# A minibinder at the strands and loops of glutamyl-tRNA synthetase

An arginine sits on a target loop beside two acidic residues, placing opposite charges together next to a stretch of largely hydrophobic strands. The target is glutamyl-tRNA synthetase from Mycoplasmatota, possibly just one domain of it, and the binder has 66 residues.

Target sequence: MTVNFKSNFVQNGNDFEVAFKAPLLQEDEFEGAKVIEFIDPERKIVNRFEFGEKEILIIAGPSSIQLVLDETVDNEYPVEGKFMPIVTFMKEYNKEENLFEFKYELLSTRGDEIGKFHITISIEE

Starting binder: KSVVVQDRKNFVILLYYDEDEDEIVMMVFPIKLTPEEREELKRLVEDEEVSIEDIIEYLKEIEKKQ

The predicted pose of the binder on its target:
Amino acid sequence: MTVNFKSNFVQNGNDFEVAFKAPLLQEDEFEGAKVIEFIDPERKIVNRFEFGEKEILIIAGPSSIQLVLDETVDNEYPVEGKFMPIVTFMKEYNKEENLFEFKYELLSTRGDEIGKFHITISIEE
Amino acid sequence: KSVVVQDRKNFVILLYYDEDEDEIVMMVFPIKLTPEEREELKRLVEDEEVSIEDIIEYLKEIEKKQ
């Protein structure tokens, strides 16, 4: 099975896109959360997504980010033995059997928008 | 230093913590790194004596050349 990953984001009025296909490494289900893992072929690291009802946990290498629908979340993002304070707010979340679509913002500690992200992840045969 | 660099196909994302302003800063450089530049950037990120400002200046110099 193949994972189709697409991330569209805006920075200073410019649009950017990360898009790739990767083999599905793992698919699981735990307490109603759908779990998928794949390797980001550009960064060469394992990405793990845990898709809950109203929350998403994203694990990329040593780092994790929690998104909760319609809530701000304070995250501590580990970088080489230190932590970055990252604030997230997920605005939209659509979960289907083989399609996950969500939009979230990165926010400063003062609540200012740093970036907006639109993520689409699909699984195909 | 507290910095993450993502080398993507046609751009480089720099995410860092500005301790003076107590905030996260995201910068996106619309550049395509050569293999040599990718290795140098990795070395700069890992070197404790290299500042975030030095990394920003390095990426800006690459951008000027393209």
């Amino acid at each position: 099975m193949t994972v189709n990953f697409k991330s569209n984001f805006v920075q200073n009025g410019n649009d950017f896109e990360v898009a790739f296909k990767a083999p599905l490494l793992q698919e699981d289900e735990f307490e109603g959360a759908k779990v998928i893992e794949f390797i980001d072929p550009e960064r060469k690291i394992v990405n793990r997504f845990e898709f809950g009802e109203k929350e998403i946990l994203i694990i990329a290498g040593p780092s994790s980010i929690q998104l909760v629908l319609d809530e701000t979340v304070d995250n501590e993002y580990p970088v080489e033995g230190k932590f970055m304070p990252i604030v997230t707010f997920m605005k939209e979340y659509n979960k289907e059997e083989n399609l996950f679509e969500f939009k979230y913002e990165l926010l400063s500690t003062r609540g200012d928008e740093i970036g907006k992200f639109h993520i689409t992840i699909s699984i195909e045969e | 230093k507290s910095v993450v660099v993502q080398d993507r196909k046609n751009f480089v994302i720099l995410l860092y913590y500005d301790e003076d302003e107590d905030e996260i800063v995201m910068m996106v450089f619309p550049i395509k790194l050569t293999p040599e530049e990718r290795e140098e950037l990795k070395r700069l990120v890992e070197d404790e004596e290299v500042s975030i400002e030095d990394i920003i200046e390095y990426l800006k110099e690459i951008e000027k050349k393209q």

All structures here are predicted, and every change in binding is a computer model's judgment of them, not a measurement. Each mutant is compared with the baseline, the best design so far.

## The binder's loops and first strand

E48D shortens a binder loop residue with no lasting contact to the target. The score is essentially unchanged. Aspartate finds no partner either, and the baseline stays.

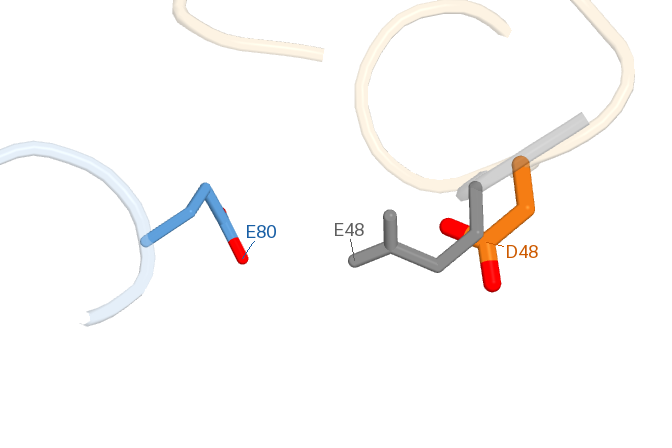
E48D near target E80, with the old side chain gray, the new one orange and target residues blue. These views use one predicted model apiece and draw its polar contacts as dashes; the text goes by what most predictions agree on, which may be fewer bonds.

F11Y adds a hydroxyl to a binder loop ring that rests against target F9, F16, E17 and V18. This mutant is inferior by the score. Tyrosine keeps F16 and hydrogen-bonds to the E17 backbone but loses F9 and V18, suggesting that the polar tip fits this greasy patch poorly.

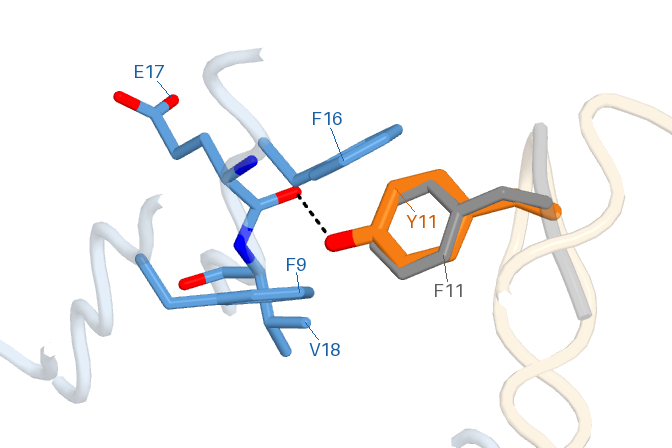
F11Y with target F9, F16, E17 and V18.

Q6T alters a first-strand residue lying against target R43. It scores level with the baseline and is not kept. Threonine touches R43 too, so glutamine's length seems dispensable.

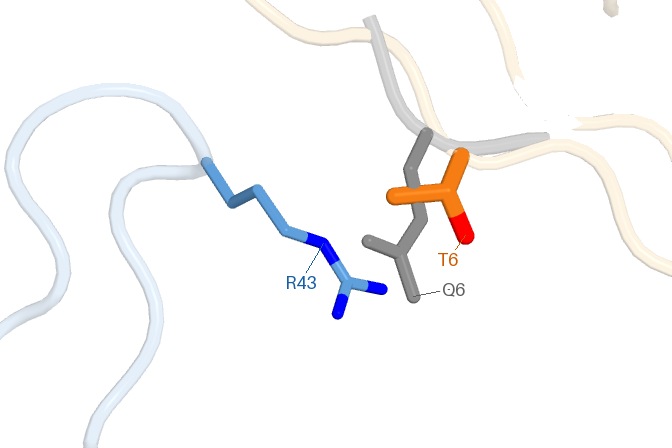
Q6T beside target R43.

V4E puts an acid on the same strand, where valine touches target Y77. The mutant is superior by the score and becomes the baseline. Glutamate still lies against Y77, now hydrogen-bonds to it, and forms a salt bridge with target R43. Pairing with that charge probably helps, though neighbors also shift: binder S2 reaches target V79, and binder L15 moves from target M84 to Y77.

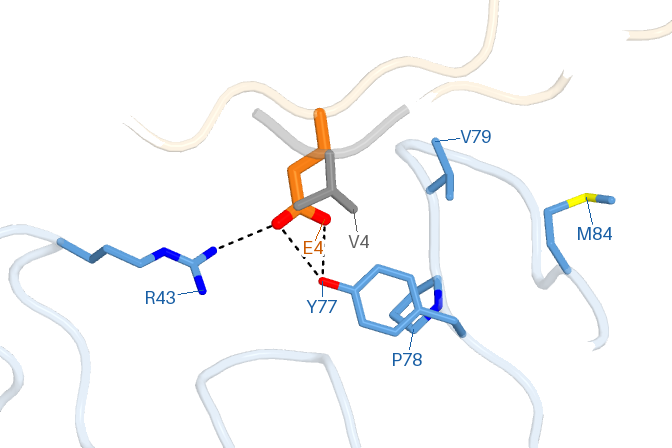
V4E with target R43, Y77, P78, V79 and M84.

R8Y replaces a binder loop arginine that touches target V18, E42 and R43 and forms salt bridges with D40 and E42. By the score, the result is far inferior. Tyrosine keeps the packing but loses the bridges, which apparently matter more here than any repulsion between the two arginines.

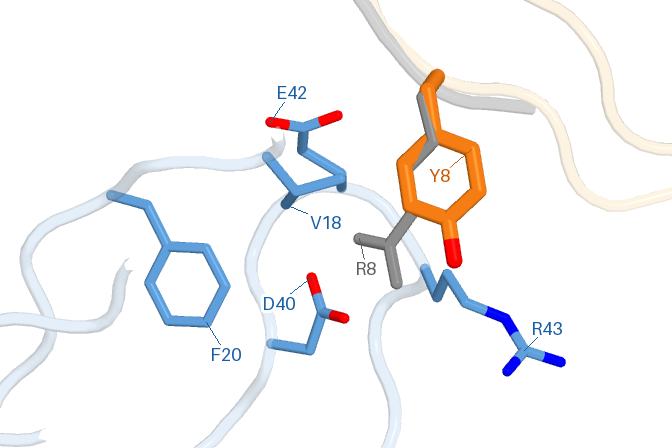
R8Y with target V18, F20, D40, E42 and R43.

F11V removes the ring that meets target F9, F16, E17 and V18. The score hardly moves, and phenylalanine stays. Valine only grazes F16 and V18, but binder V28 and P30 pick up target F9 and F16, respectively, perhaps compensating.

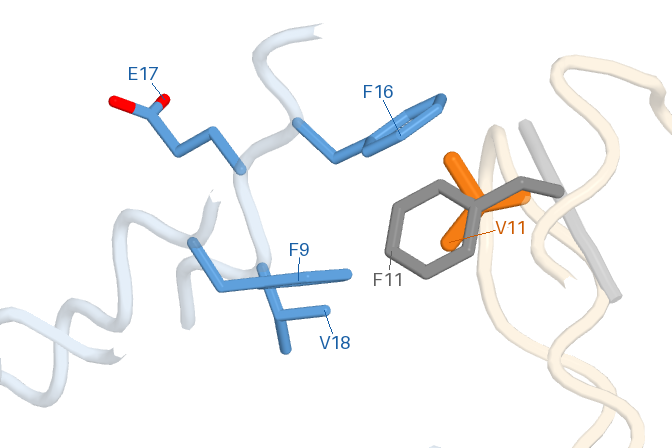
F11V with target F9, F16, E17 and V18.

E4N neutralizes and shortens the glutamate that engages target R43 and Y77. It proves inferior by the score. Asparagine preserves the packing and hydrogen bond with Y77 but loses the R43 salt bridge, supporting the inference that charge matters here.

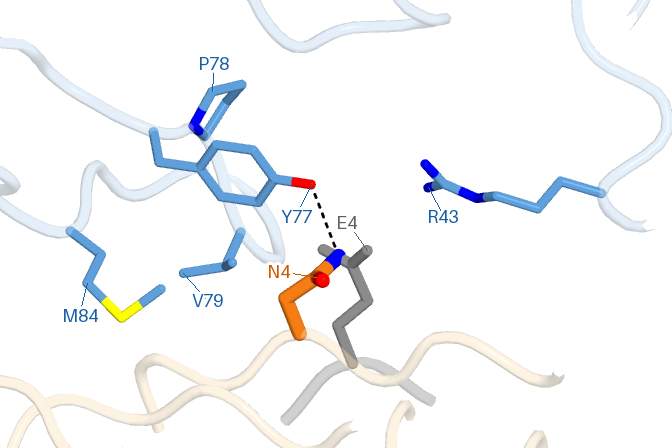
E4N with target R43, Y77, P78, V79 and M84.

F11G strips away the whole side chain facing target F9, F16, E17 and V18. The score marks it inferior. Glycine just brushes F16, and although binder R8 and N10 move against that ring, some hydrophobic bulk at position 11 seems preferable.

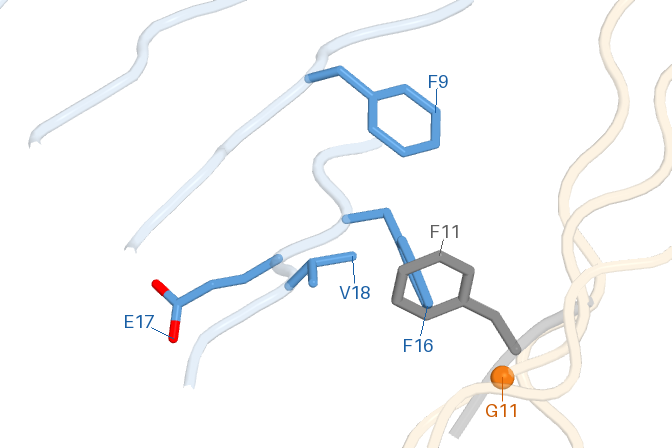
F11G with target F9, F16, E17 and V18.

## The third strand and the loops around it

R8Y+E23M+I24L changes the arginine paired with target D40 and E42, a third-strand glutamate close to target D112, and an isoleucine touching target I86. Together they are inferior by the score. The arginine's bridges vanish, while M23 meets target S108 and L24 spreads across target Y77, M84, I86 and I114. The deficit is smaller than with R8Y alone, but neither companion can be credited individually.

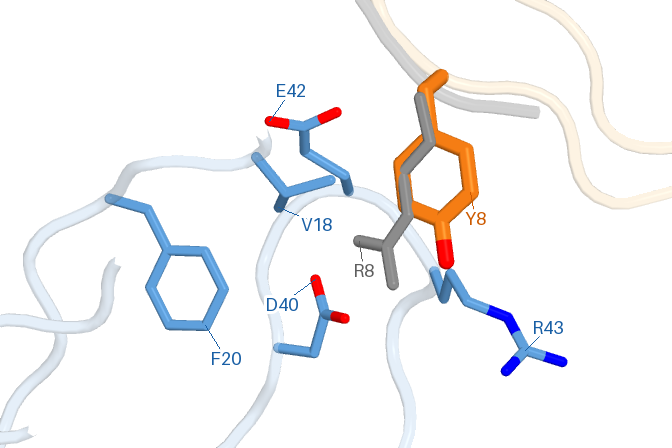
The R8Y edit with target V18, F20, D40, E42 and R43.

K9A+F11Y+E23K alters the binder lysine against target E42, the ring on the patch around target F16, and the acid near target D112. This combination scores as far inferior. A9 makes a backbone hydrogen bond to E42, Y11 retains only F16, and K23 skims target S108 and D112. F11Y probably contributes, given its cost alone, but the shares cannot be separated.

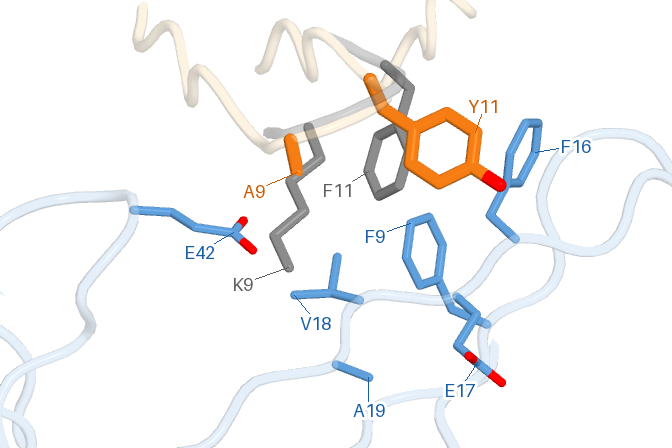
F11Y and K9A with target F9, F16, E17, V18, A19 and E42.

E21Q removes the charge from a binder loop residue that meets target R110 through a salt bridge and a backbone hydrogen bond. It ties with the baseline and is not adopted. Only the backbone bond survives, so this bridge appears to add little.

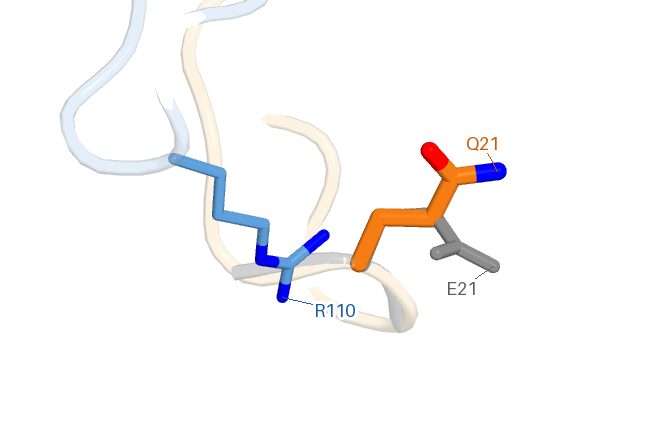
E21Q beside target R110.

R8Y+I24L+V28A changes the arginine bridging to target D40 and E42, the isoleucine on target I86, and a valine against target Q11 and F16. The score is about even, and the baseline stands. The bridges disappear again, but L24 adds target Y77, and A28 touches target F9 and F16 while making a backbone hydrogen bond to Q11. The companion edits evidently offset R8Y, perhaps through closer strand contact.

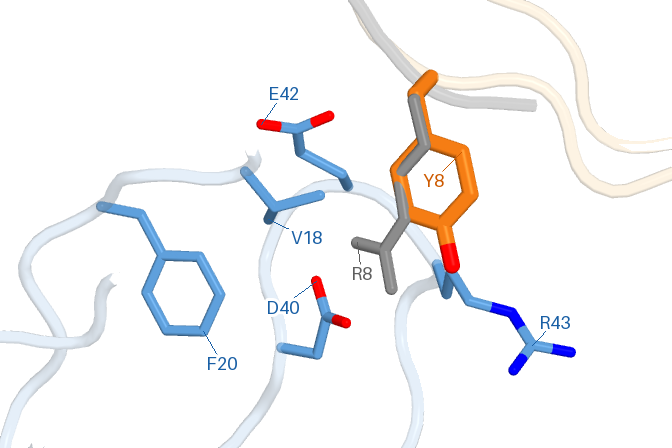
The R8Y edit with target V18, F20, D40, E42 and R43.

M26A truncates a third-strand methionine that lies against target Q11, I114 and F117 and makes a backbone hydrogen bond to Q11. The mutant is far inferior by the score. Alanine scarcely reaches Q11 and I114, and loses both F117 and the hydrogen bond. The long side chain likely fills hydrophobic space and steadies the strand.

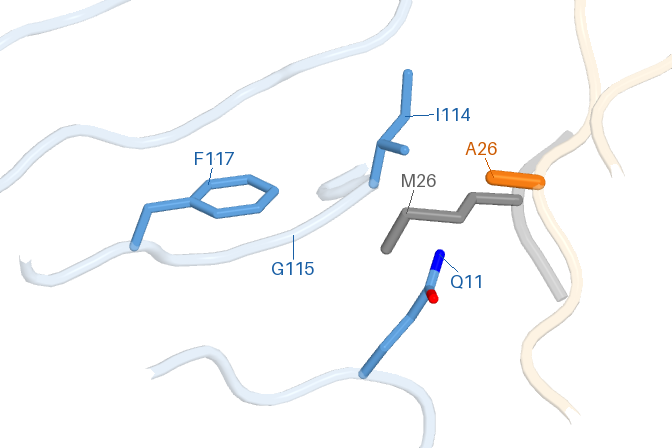
M26A with target Q11, I114, G115 and F117.

## Around target M84 and the R110 loop

S2Y+Y17W+D22G alters a first-strand serine on target V79, a second-strand tyrosine on target M84, and an aspartate that grazes target R110. Superior by the score, this mutant becomes the baseline. Y2 covers target K82 and M84, W17 covers both plus P85, and G22 has no lasting contact. Binder E23 also gains hydrogen bonds to target T109 and leaves D112's like charge behind. Broader aromatic packing is a plausible reason, but no edit is isolated.

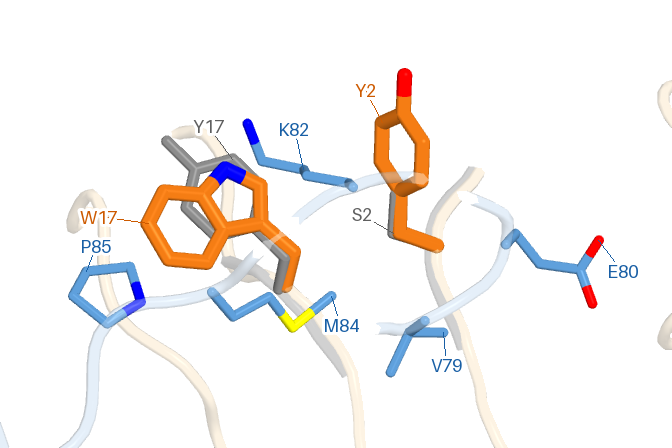
S2Y and Y17W with target V79, E80, K82, M84 and P85.

E23S shortens the glutamate that now hydrogen-bonds to target T109 and forms a salt bridge with R110. There is no real change in score, so it is set aside. Serine gives up those bonds and only brushes target S108 and I114. New contacts from binder Y2 to target V79 and binder I24 to target Y77 may balance the loss.

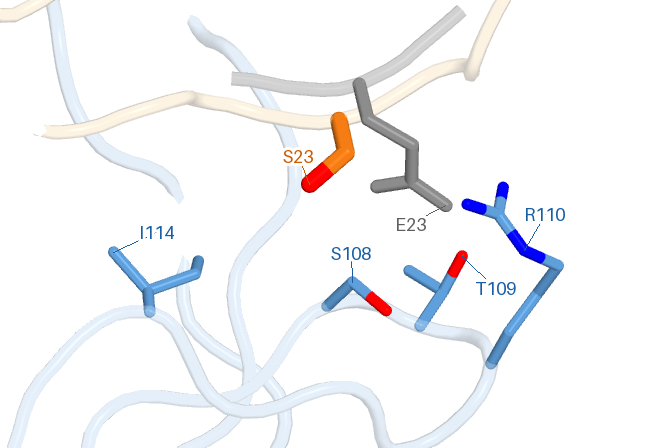
E23S with target S108, T109, R110 and I114.

E23M swaps that same glutamate, bonded to target T109 and R110, for a long nonpolar residue. The score finds it superior, and it is carried forward. Methionine lies along target S108 and D112, and binder I24 gains target I114. The other shifts match those with serine, so the advantage probably comes from this extra packing rather than charge removal alone.

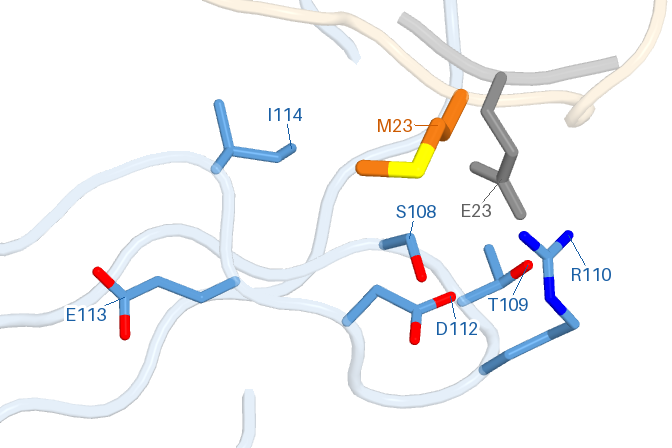
E23M with target S108, T109, R110, D112, E113 and I114.

## The charged loop and the patch around target F16

R8Y, applied to this baseline, replaces an arginine still paired with target D40 and E42. The outcome is far inferior by the score. Tyrosine touches target V18, E42 and R43 but forms no salt bridges, and this background apparently cannot compensate.

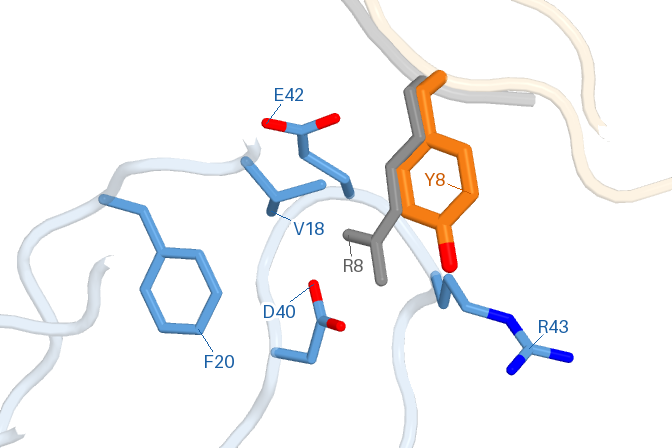
R8Y with target V18, F20, D40, E42 and R43.

V3N+F11W+V28W changes a valine grazing target V79 and E80, along with two residues that both touch target F9 and F16. It comes out far inferior by the score. The model cannot place this binder reliably, so no new contacts can be read. Two tryptophans may crowd the shared patch, though V3N could also contribute.

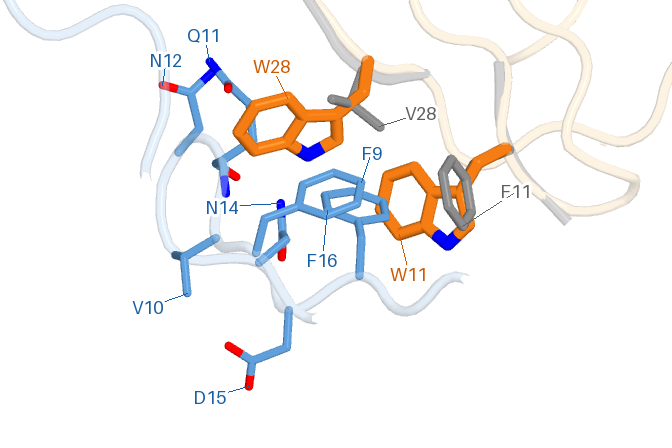
V28W and F11W, laid onto the baseline's pose, with target F9, V10, Q11, N12, N14, D15 and F16.

## The whole interface

The best design carries S2Y+V4E+Y17W+D22G+E23M. It is far superior to the start by the score, and its interface is predicted with confidence.

Final binder: KYVEVQDRKNFVILLYWDEDEGMIVMMVFPIKLTPEEREELKRLVEDEEVSIEDIIEYLKEIEKKQ

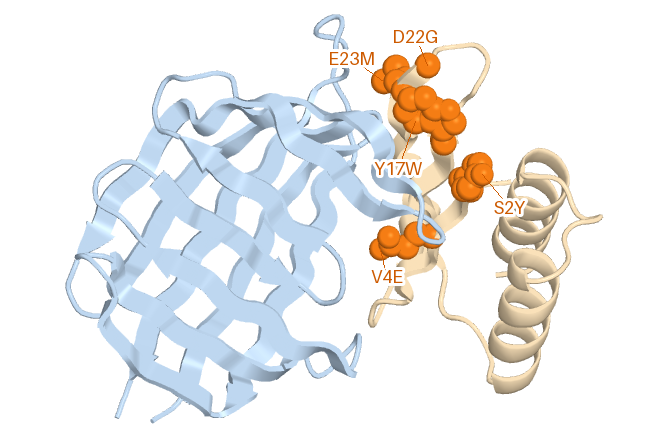
The final complex, with the target pale blue, the binder pale orange and side chains that differ from the start as orange spheres.

The predictions favor complementary charges at the target's mixed loop: glutamate at binder position 4 for target R43 and Y77, and arginine at position 8 for target D40 and E42. Salt bridges from positions 21 and 23 to target R110 look dispensable, and methionine is favored at 23.

Along the target's strands, the predictions favor hydrophobic coverage: methionine at binder position 26 against target F117, and phenylalanine or valine at 11 near target F16. Aromatics at 2 and 17 over target M84 are supported only as part of a group with G22.

The model argues against a neutral residue at binder position 4, tyrosine or glycine at 11, alanine at 26, and tyrosine at 8 without compensating edits. Paired tryptophans at 11 and 28 are also suspect.